# Reshaping a minibinder against PaaJ

The target is phenylacetate-CoA oxygenase subunit PaaJ from Euzebyales.

Target sequence: MSTLTAPTPAQVRAVIDTVPDPEMPPVSVGELGMVVDVRVERGGDGAHVAIDLVPTFSGCPATRVIREDVTSAVEAMDGVDSALVRFVADVVWEPERISEPGRAKLREFGIAPPGSGQQLLSIGGVRCPLCGSRNTTAESPFGPTPCRSTNHCRDCRNPFEAIKP

Starting binder sequence: QTPINRYEKDGYTFEEYEYRRESKSKKNYVIGTPVARVKAPDGRIFITSMFIEEMPIDEENEILAAAFRLLEKYALNMLKKYQ

Predicted structure:
Amino acid sequence: MSTLTAPTPAQVRAVIDTVPDPEMPPVSVGELGMVVDVRVERGGDGAHVAIDLVPTFSGCPATRVIREDVTSAVEAMDGVDSALVRFVADVVWEPERISEPGRAKLREFGIAPPGSGQQLLSIGGVRCPLCGSRNTTAESPFGPTPCRSTNHCRDCRNPFEAIKP
Amino acid sequence: QTPINRYEKDGYTFEEYEYRRESKSKKNYVIGTPVARVKAPDGRIFITSMFIEEMPIDEENEILAAAFRLLEKYALNMLKKYQ
């Protein structure tokens, strides 16, 4: 049987790091810090994997697609019989959960990542993803999606979108 | 990434991308994320996108065309407003 080939939780997390976020496809579900927990239990004909996720925004419209994509990717792993993906209510997503590779990919996609390493304490601008300047102005709390705001950099003059914390 | 369409209008360069897959839960539906990367004549760049959860396959081209027209209009507004 396949108990010797069951994946570890770390191997499952690595696969989730390849599953694109539907709203920001260059960035993965794992890189956005959405994975809360991974549990692997060996069973009859393979492993049964349980995955707990937290959305980046409590009203995220993409949760159905994320659940389907993570389920499909994990069920495609060798030694996995089933995957169960749930969005948990008892964890609040925070910006610190985004990995540094995820932050770099957001900037390359033209989206300002939220602040890292500290709570946002300053009045003023989000750092421009194109030039790095903090001399930026919020234009609207509403961008093309509920999860993003519209901003303008006063130094490089580029408009840009940012993830709301 | 390779754009699915590229054109110029009034000195602006538009590159259009789509991240597309077939729906796993709804037969004959697709899920798409059209993206526009727009470069102004002065070199400024704006990247913007939509998320479209459900598109019937037989309406996909029309829906995407409308989405890209909206992204074009929005990006031009943003780039022109902050000149």

All structures and binding changes here are computed predictions, not lab measurements.

## The binder's fourth strand and its neighbours

Q: Is S25->E/R44->H/K81->Y positive, negative or null for affinity?

A: Negative, most likely, and by a wide predicted margin. Binder S25 hydrogen-bonds to target R64 and E68. Glutamate makes a salt bridge with the first but brings a like charge near the second. Binder H44 moves a hydrogen bond from the backbone of target R157 to that of C156, while Y81 finds no lasting partner. Repulsion may contribute, though any of the swaps could be responsible. The starting sequence remains the working design.

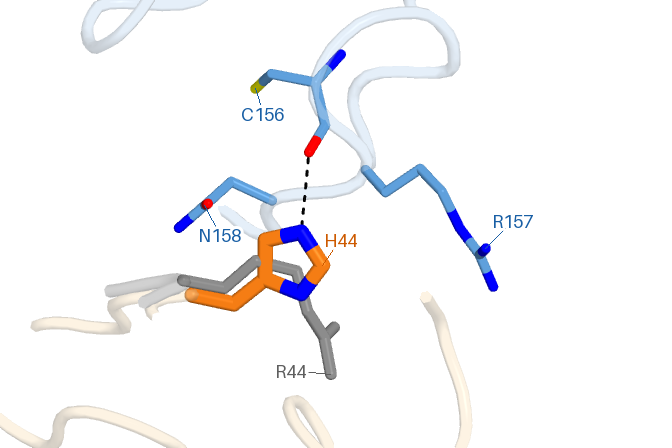
R44->H beside target C156, R157 and N158, with the old side chain gray, the new one orange and target residues blue. Only one of the repeated predictions is pictured each time, with dashes for its possible hydrogen bonds; only those that persist from model to model count as bonds in the text.

Q: Is the M78->E/L79->F mutant affinity-enhancing, affinity-reducing or neutral?

A: Neutral, as modelled. On the binder's helix, position 78 still rests against target T150 and P159, and position 79 against P159. New contacts elsewhere, including a hydrogen bond from binder Y74 to target E161, bring no net benefit. The patch seems tolerant, but neither swap is kept.

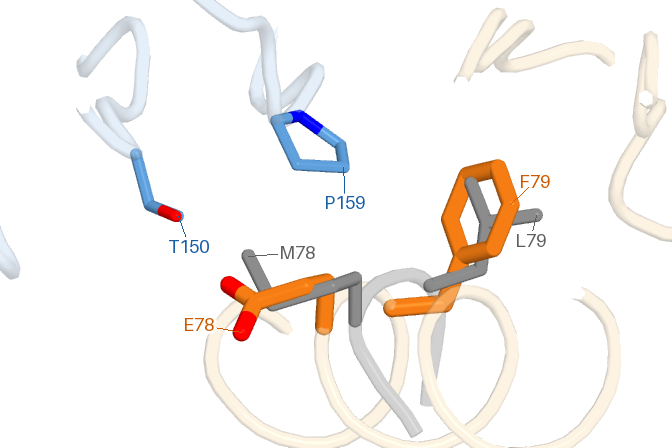
M78->E/L79->F beside target T150 and P159.

Q: Should Y19->F/R44->E be considered a downgrade from the working design?

A: Yes, a large predicted downgrade. Binder Y19 normally lies against target P25 and P26, and binder R44 against target R157 and N158. The swaps remove a hydroxyl and reverse a charge. Glutamate might look like a natural partner for target R157, but the mutant cannot be placed reliably on the target, so no contacts are available to explain the drop.

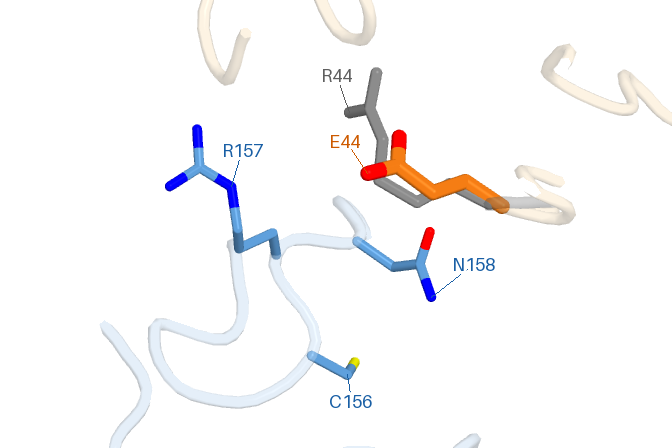
R44->E with target C156, R157 and N158.

Q: Would Y19->L/I45->L/T48->D strengthen the binder's grip?

A: No, it weakens the modelled grip. Binder L19 reaches target P25 but no longer P26. Binder L45 keeps its backbone hydrogen bond to target N158 and also touches target L130. At binder position 48, a hydrogen bond to target E161 gives way to two neighbouring negative charges. That repulsion and the reduced proline contact are both plausible costs.

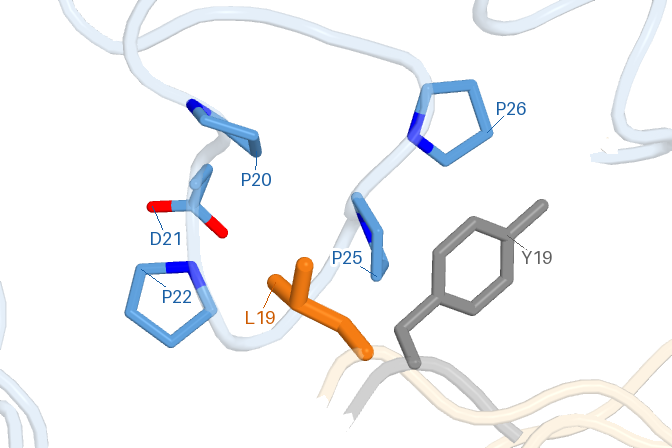
Y19->L near target P22, P25 and P26.

Q: Does F46->L/Y74->R raise binding?

A: It doesn't; it lowers predicted binding sharply. Binder F46 spans target P159, F160 and E161, whereas leucine meets only N158. Binder R74 stays against target P144 but lacks the tyrosine's hydrogen bond to target T150. The binder also shifts, and its R44 lets go of target R157 and N158, suggesting that one or both original side chains help seat it.

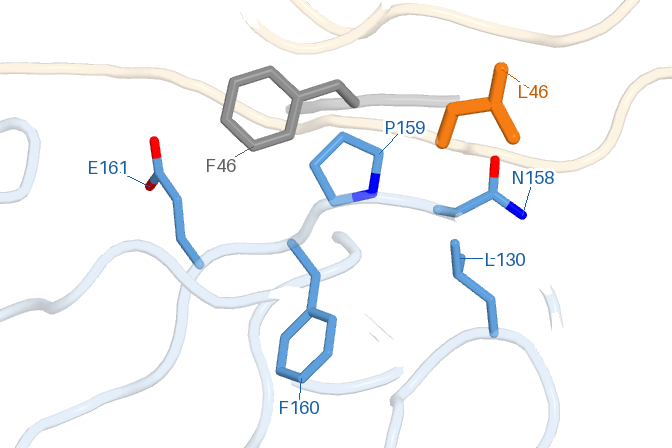
F46->L with target L130 and N158 through E161.

Q: True or false: I31->L/Y82->W would outperform the working design.

A: False, the two are predicted to tie. Binder L31 loses the isoleucine's contact with target V65. Binder W82 still leans on target E139 and H152, though without the hydrogen bond to E139. Neither lost interaction appears essential, and the working design stays as it is.

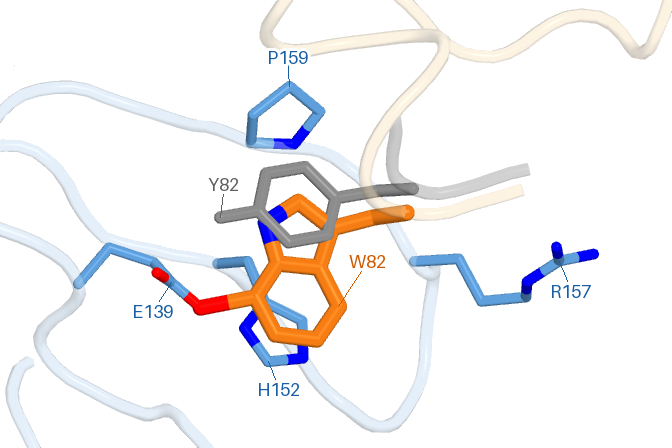
Y82->W among target E139, H152, R157 and P159.

## Around target R64 and the proline-rich loops

Q: How does E53->P/E54->D/L76->I rate for affinity: positive, negative or null?

A: Positive, most likely, and the predicted gain makes this the new working design. The salt bridge to target R64 passes from binder E53 to D54, where the old glutamate had only grazed it, while P53 hydrogen-bonds to the same arginine through its backbone. Binder F51 also gains target P61. Proline may stiffen the loop in a useful shape. Binder I76 has no stable target contact, but no swap's contribution is isolated.

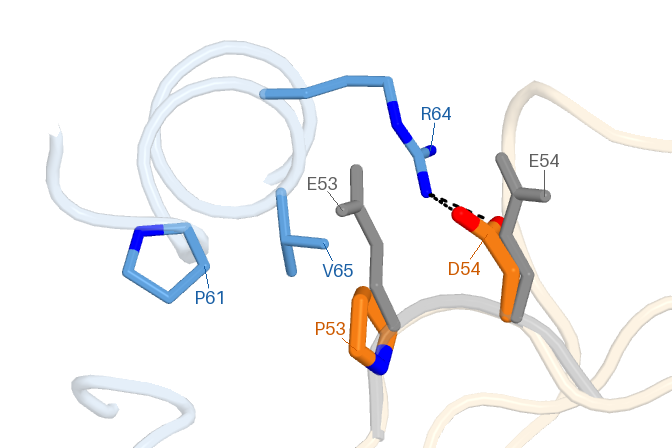
E53->P/E54->D beside target P61, R64 and V65.

Q: Would you classify T33->V/D42->T as affinity-enhancing, affinity-reducing or neutral?

A: Neutral in the prediction, so neither swap is carried forward. Valine is about the size of threonine and stays against target E23 and P25, but it cannot hydrogen-bond to the backbone of target P22. Shape may matter more here than the hydroxyl. Binder position 42 has no steady partner before or after.

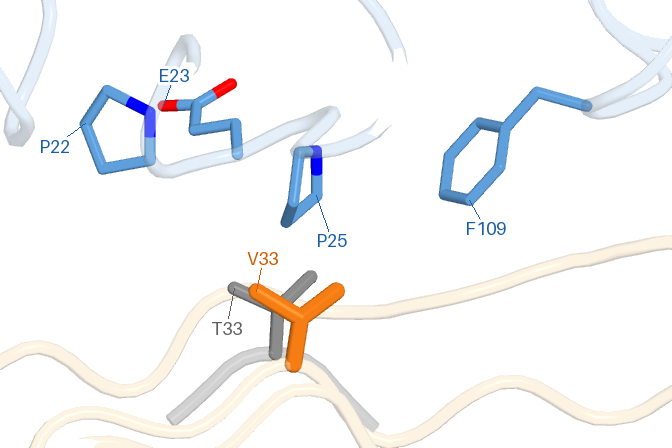
T33->V among target P22, E23, P25 and F109.

Q: Is S25->D/P53->E/I63->T a step down from the working design?

A: Yes, a computed step down. Binder D25 repeats the pattern seen with glutamate, pairing with target R64 while sitting close to the negative E68. Restoring binder E53 trades the backbone hydrogen bond to target R64 for a salt bridge, and binder F51 loses target P61. Position 63 of the binder stays off the interface. Crowding more acids around the arginine does not seem to pay.

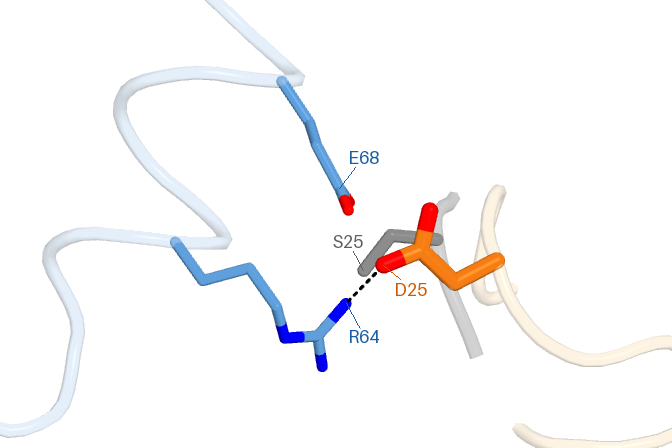
S25->D beside target R64 and E68.

Q: Would T2->V/T48->F/Y74->R tighten the binder's hold?

A: No, the hold is expected to loosen. Binder F48 touches target P144 and E161 but cannot supply threonine's hydrogen bond to E161. Binder R74 again keeps target P144 and gives up the bond to T150. Since binder position 2 makes no lasting contact, the two lost hydroxyls are the likelier cause.

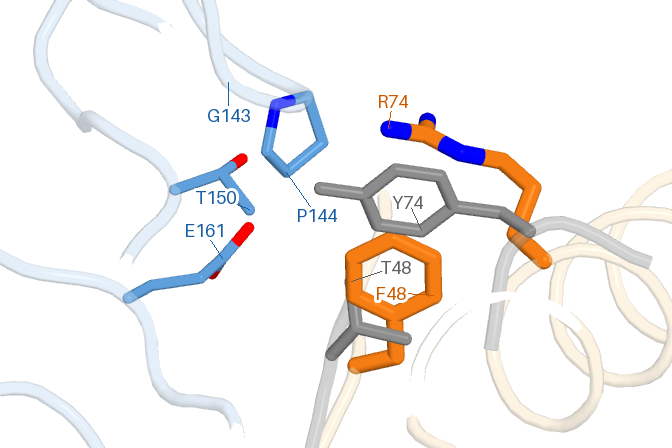
T48->F/Y74->R with target G143, P144, T150 and E161.

Q: Does binding rise with S49->Y/F51->H?

A: It doesn't; predicted binding falls steeply. Binder Y49 reaches more of the target than serine does, including E23, F109 and I111. Binder H51, however, keeps only target P22 and E23, abandoning P61, A62 and V65. A smaller, more polar ring probably suits that nonpolar patch poorly. The bulky tyrosine may also disturb the fit, as binder Y19 and T33 both lose contacts.

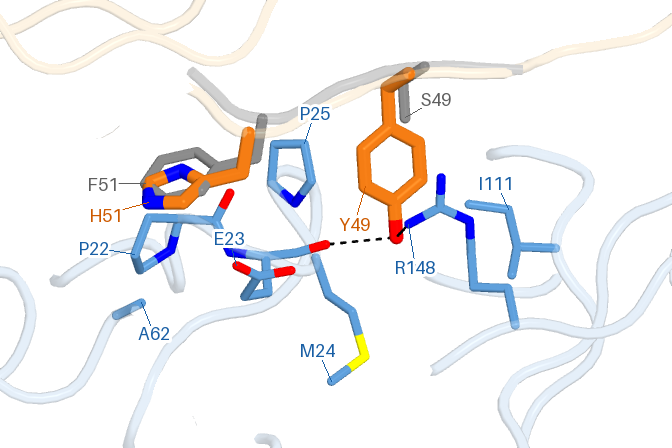
S49->Y/F51->H near target P22, E23, A62, I111 and R148.

## The target's P159 strand and the surfaces around it

Q: True or false: F46->M/M78->L would bind better than the working design.

A: True, it is predicted to, and both swaps join the working design. Binder M46 covers target P159, F160 and E161 just as phenylalanine does, a span the earlier leucine mutant lost. Binder L78 retains target T150 and P159. Binder Y74 gains a hydrogen bond to target E161, but that also appeared in the neutral M78->E/L79->F mutant. The contacts alone don't explain the gain, which may reflect a subtly better fit.

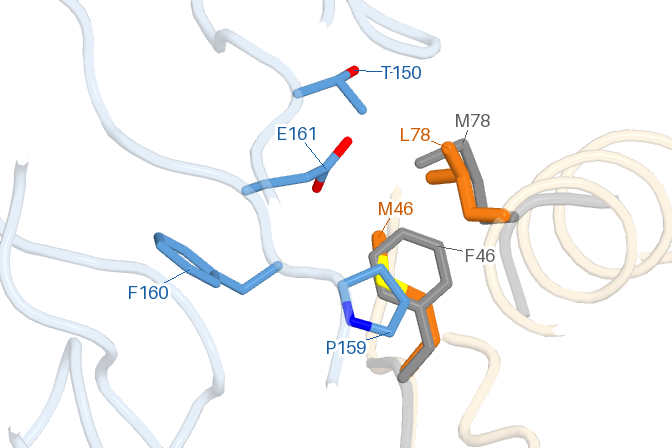
F46->M/M78->L beside target T150, P159, F160 and E161.

Q: Is I47->L/T48->A/F51->Y positive, negative or null for affinity?

A: Most likely negative, going by the prediction. Each swap gives something up: binder L47 loses target F109, binder A48 only brushes target E161, and binder Y51 loses target V65. The backbone bond from binder P53 to target R64 also disappears. Even conservative swaps can apparently add up to a poorer fit.

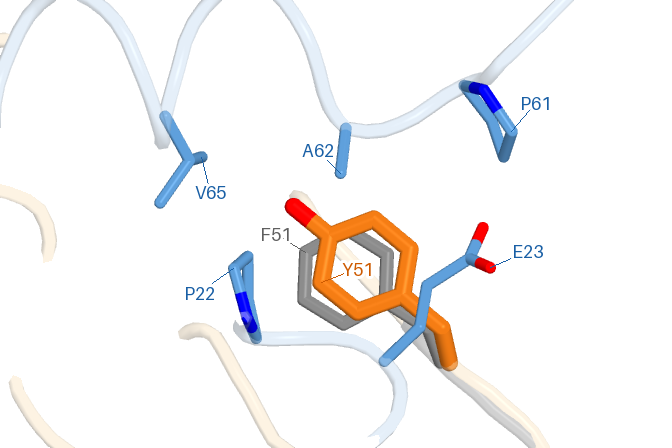
F51->Y among target P22, E23, P61, A62 and V65.

Q: Does R44->K/P53->D count as affinity-enhancing, affinity-reducing or neutral?

A: Affinity-reducing, as computed. Binder K44 keeps the positive charge and still touches target R157 and N158, but loses the hydrogen bond to the R157 backbone. Binder D53 replaces the backbone bond to target R64 with a salt bridge, and binder S25 loses its bond to target E68. Geometry may count for more than charge at these positions.

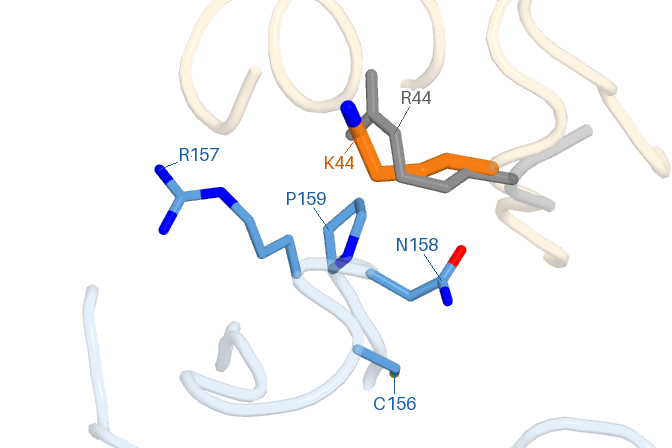
R44->K beside target C156 through P159.

Q: Should we call T33->F/Y74->K/L79->I a downgrade?

A: Yes, a large one in the prediction. Binder F33 reaches target F109 but loses the bond to the backbone of target P22. Valine lost that bond harmlessly, so bulk is the likelier problem there. Binder K74 forms a salt bridge with target E161 but gives up G143, P144 and T150, while binder I79 keeps target P159. Crowding at position 33, the missing tyrosine, or both could explain the fall.

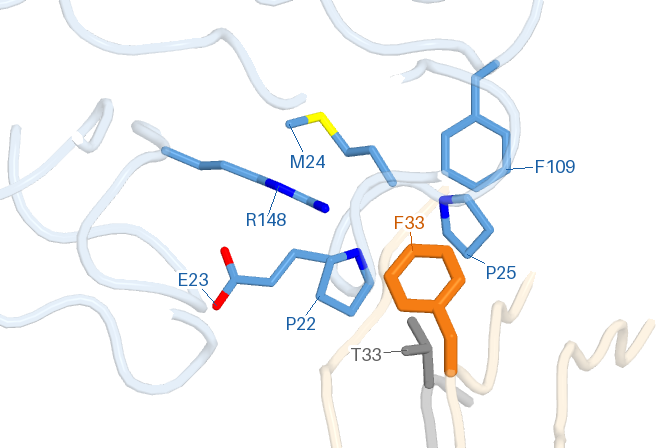
T33->F near target P22, E23, P25, F109 and R148.

## The whole interface

The best design carries F46->M/E53->P/E54->D/L76->I/M78->L and is predicted to bind far better than the start.

Final binder sequence: QTPINRYEKDGYTFEEYEYRRESKSKKNYVIGTPVARVKAPDGRIMITSMFIPDMPIDEENEILAAAFRLLEKYAINLLKKYQ

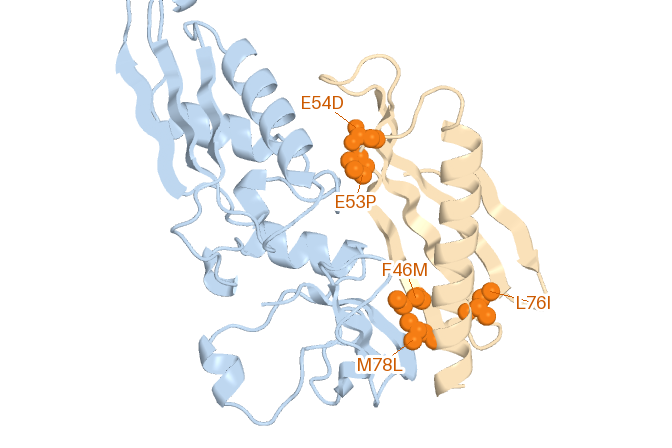
The final complex, with the target pale blue, the binder pale orange and side chains that differ from the start as orange spheres.

Because every mutant combines swaps, preferences at single positions are inferences. Around target R64, the predictions favor binder P53 and D54, which provide a backbone hydrogen bond and a salt bridge, with a neutral S25 that can also bond to target E68. They favor nonpolar side chains over the target's prolines: binder F51 across target P22, P61, A62 and V65, and binder M46 and L78 around target P159.

The favored polar partners are binder R44 for the backbone of target R157, binder T48 for target E161, and binder Y74, whose ring covers target P144 while its hydroxyl reaches T150 and E161. Binder positions 31, 79 and 82 look more forgiving, and position 33 accepts threonine or valine.

On the binder, the predictions argue against acids at 25, 48 and 53, large rings at 33 and 49, more polar rings at 51, and positive charges at 74. A new salt bridge is no assurance of better predicted binding when it displaces a well-placed hydrogen bond or a snug nonpolar contact.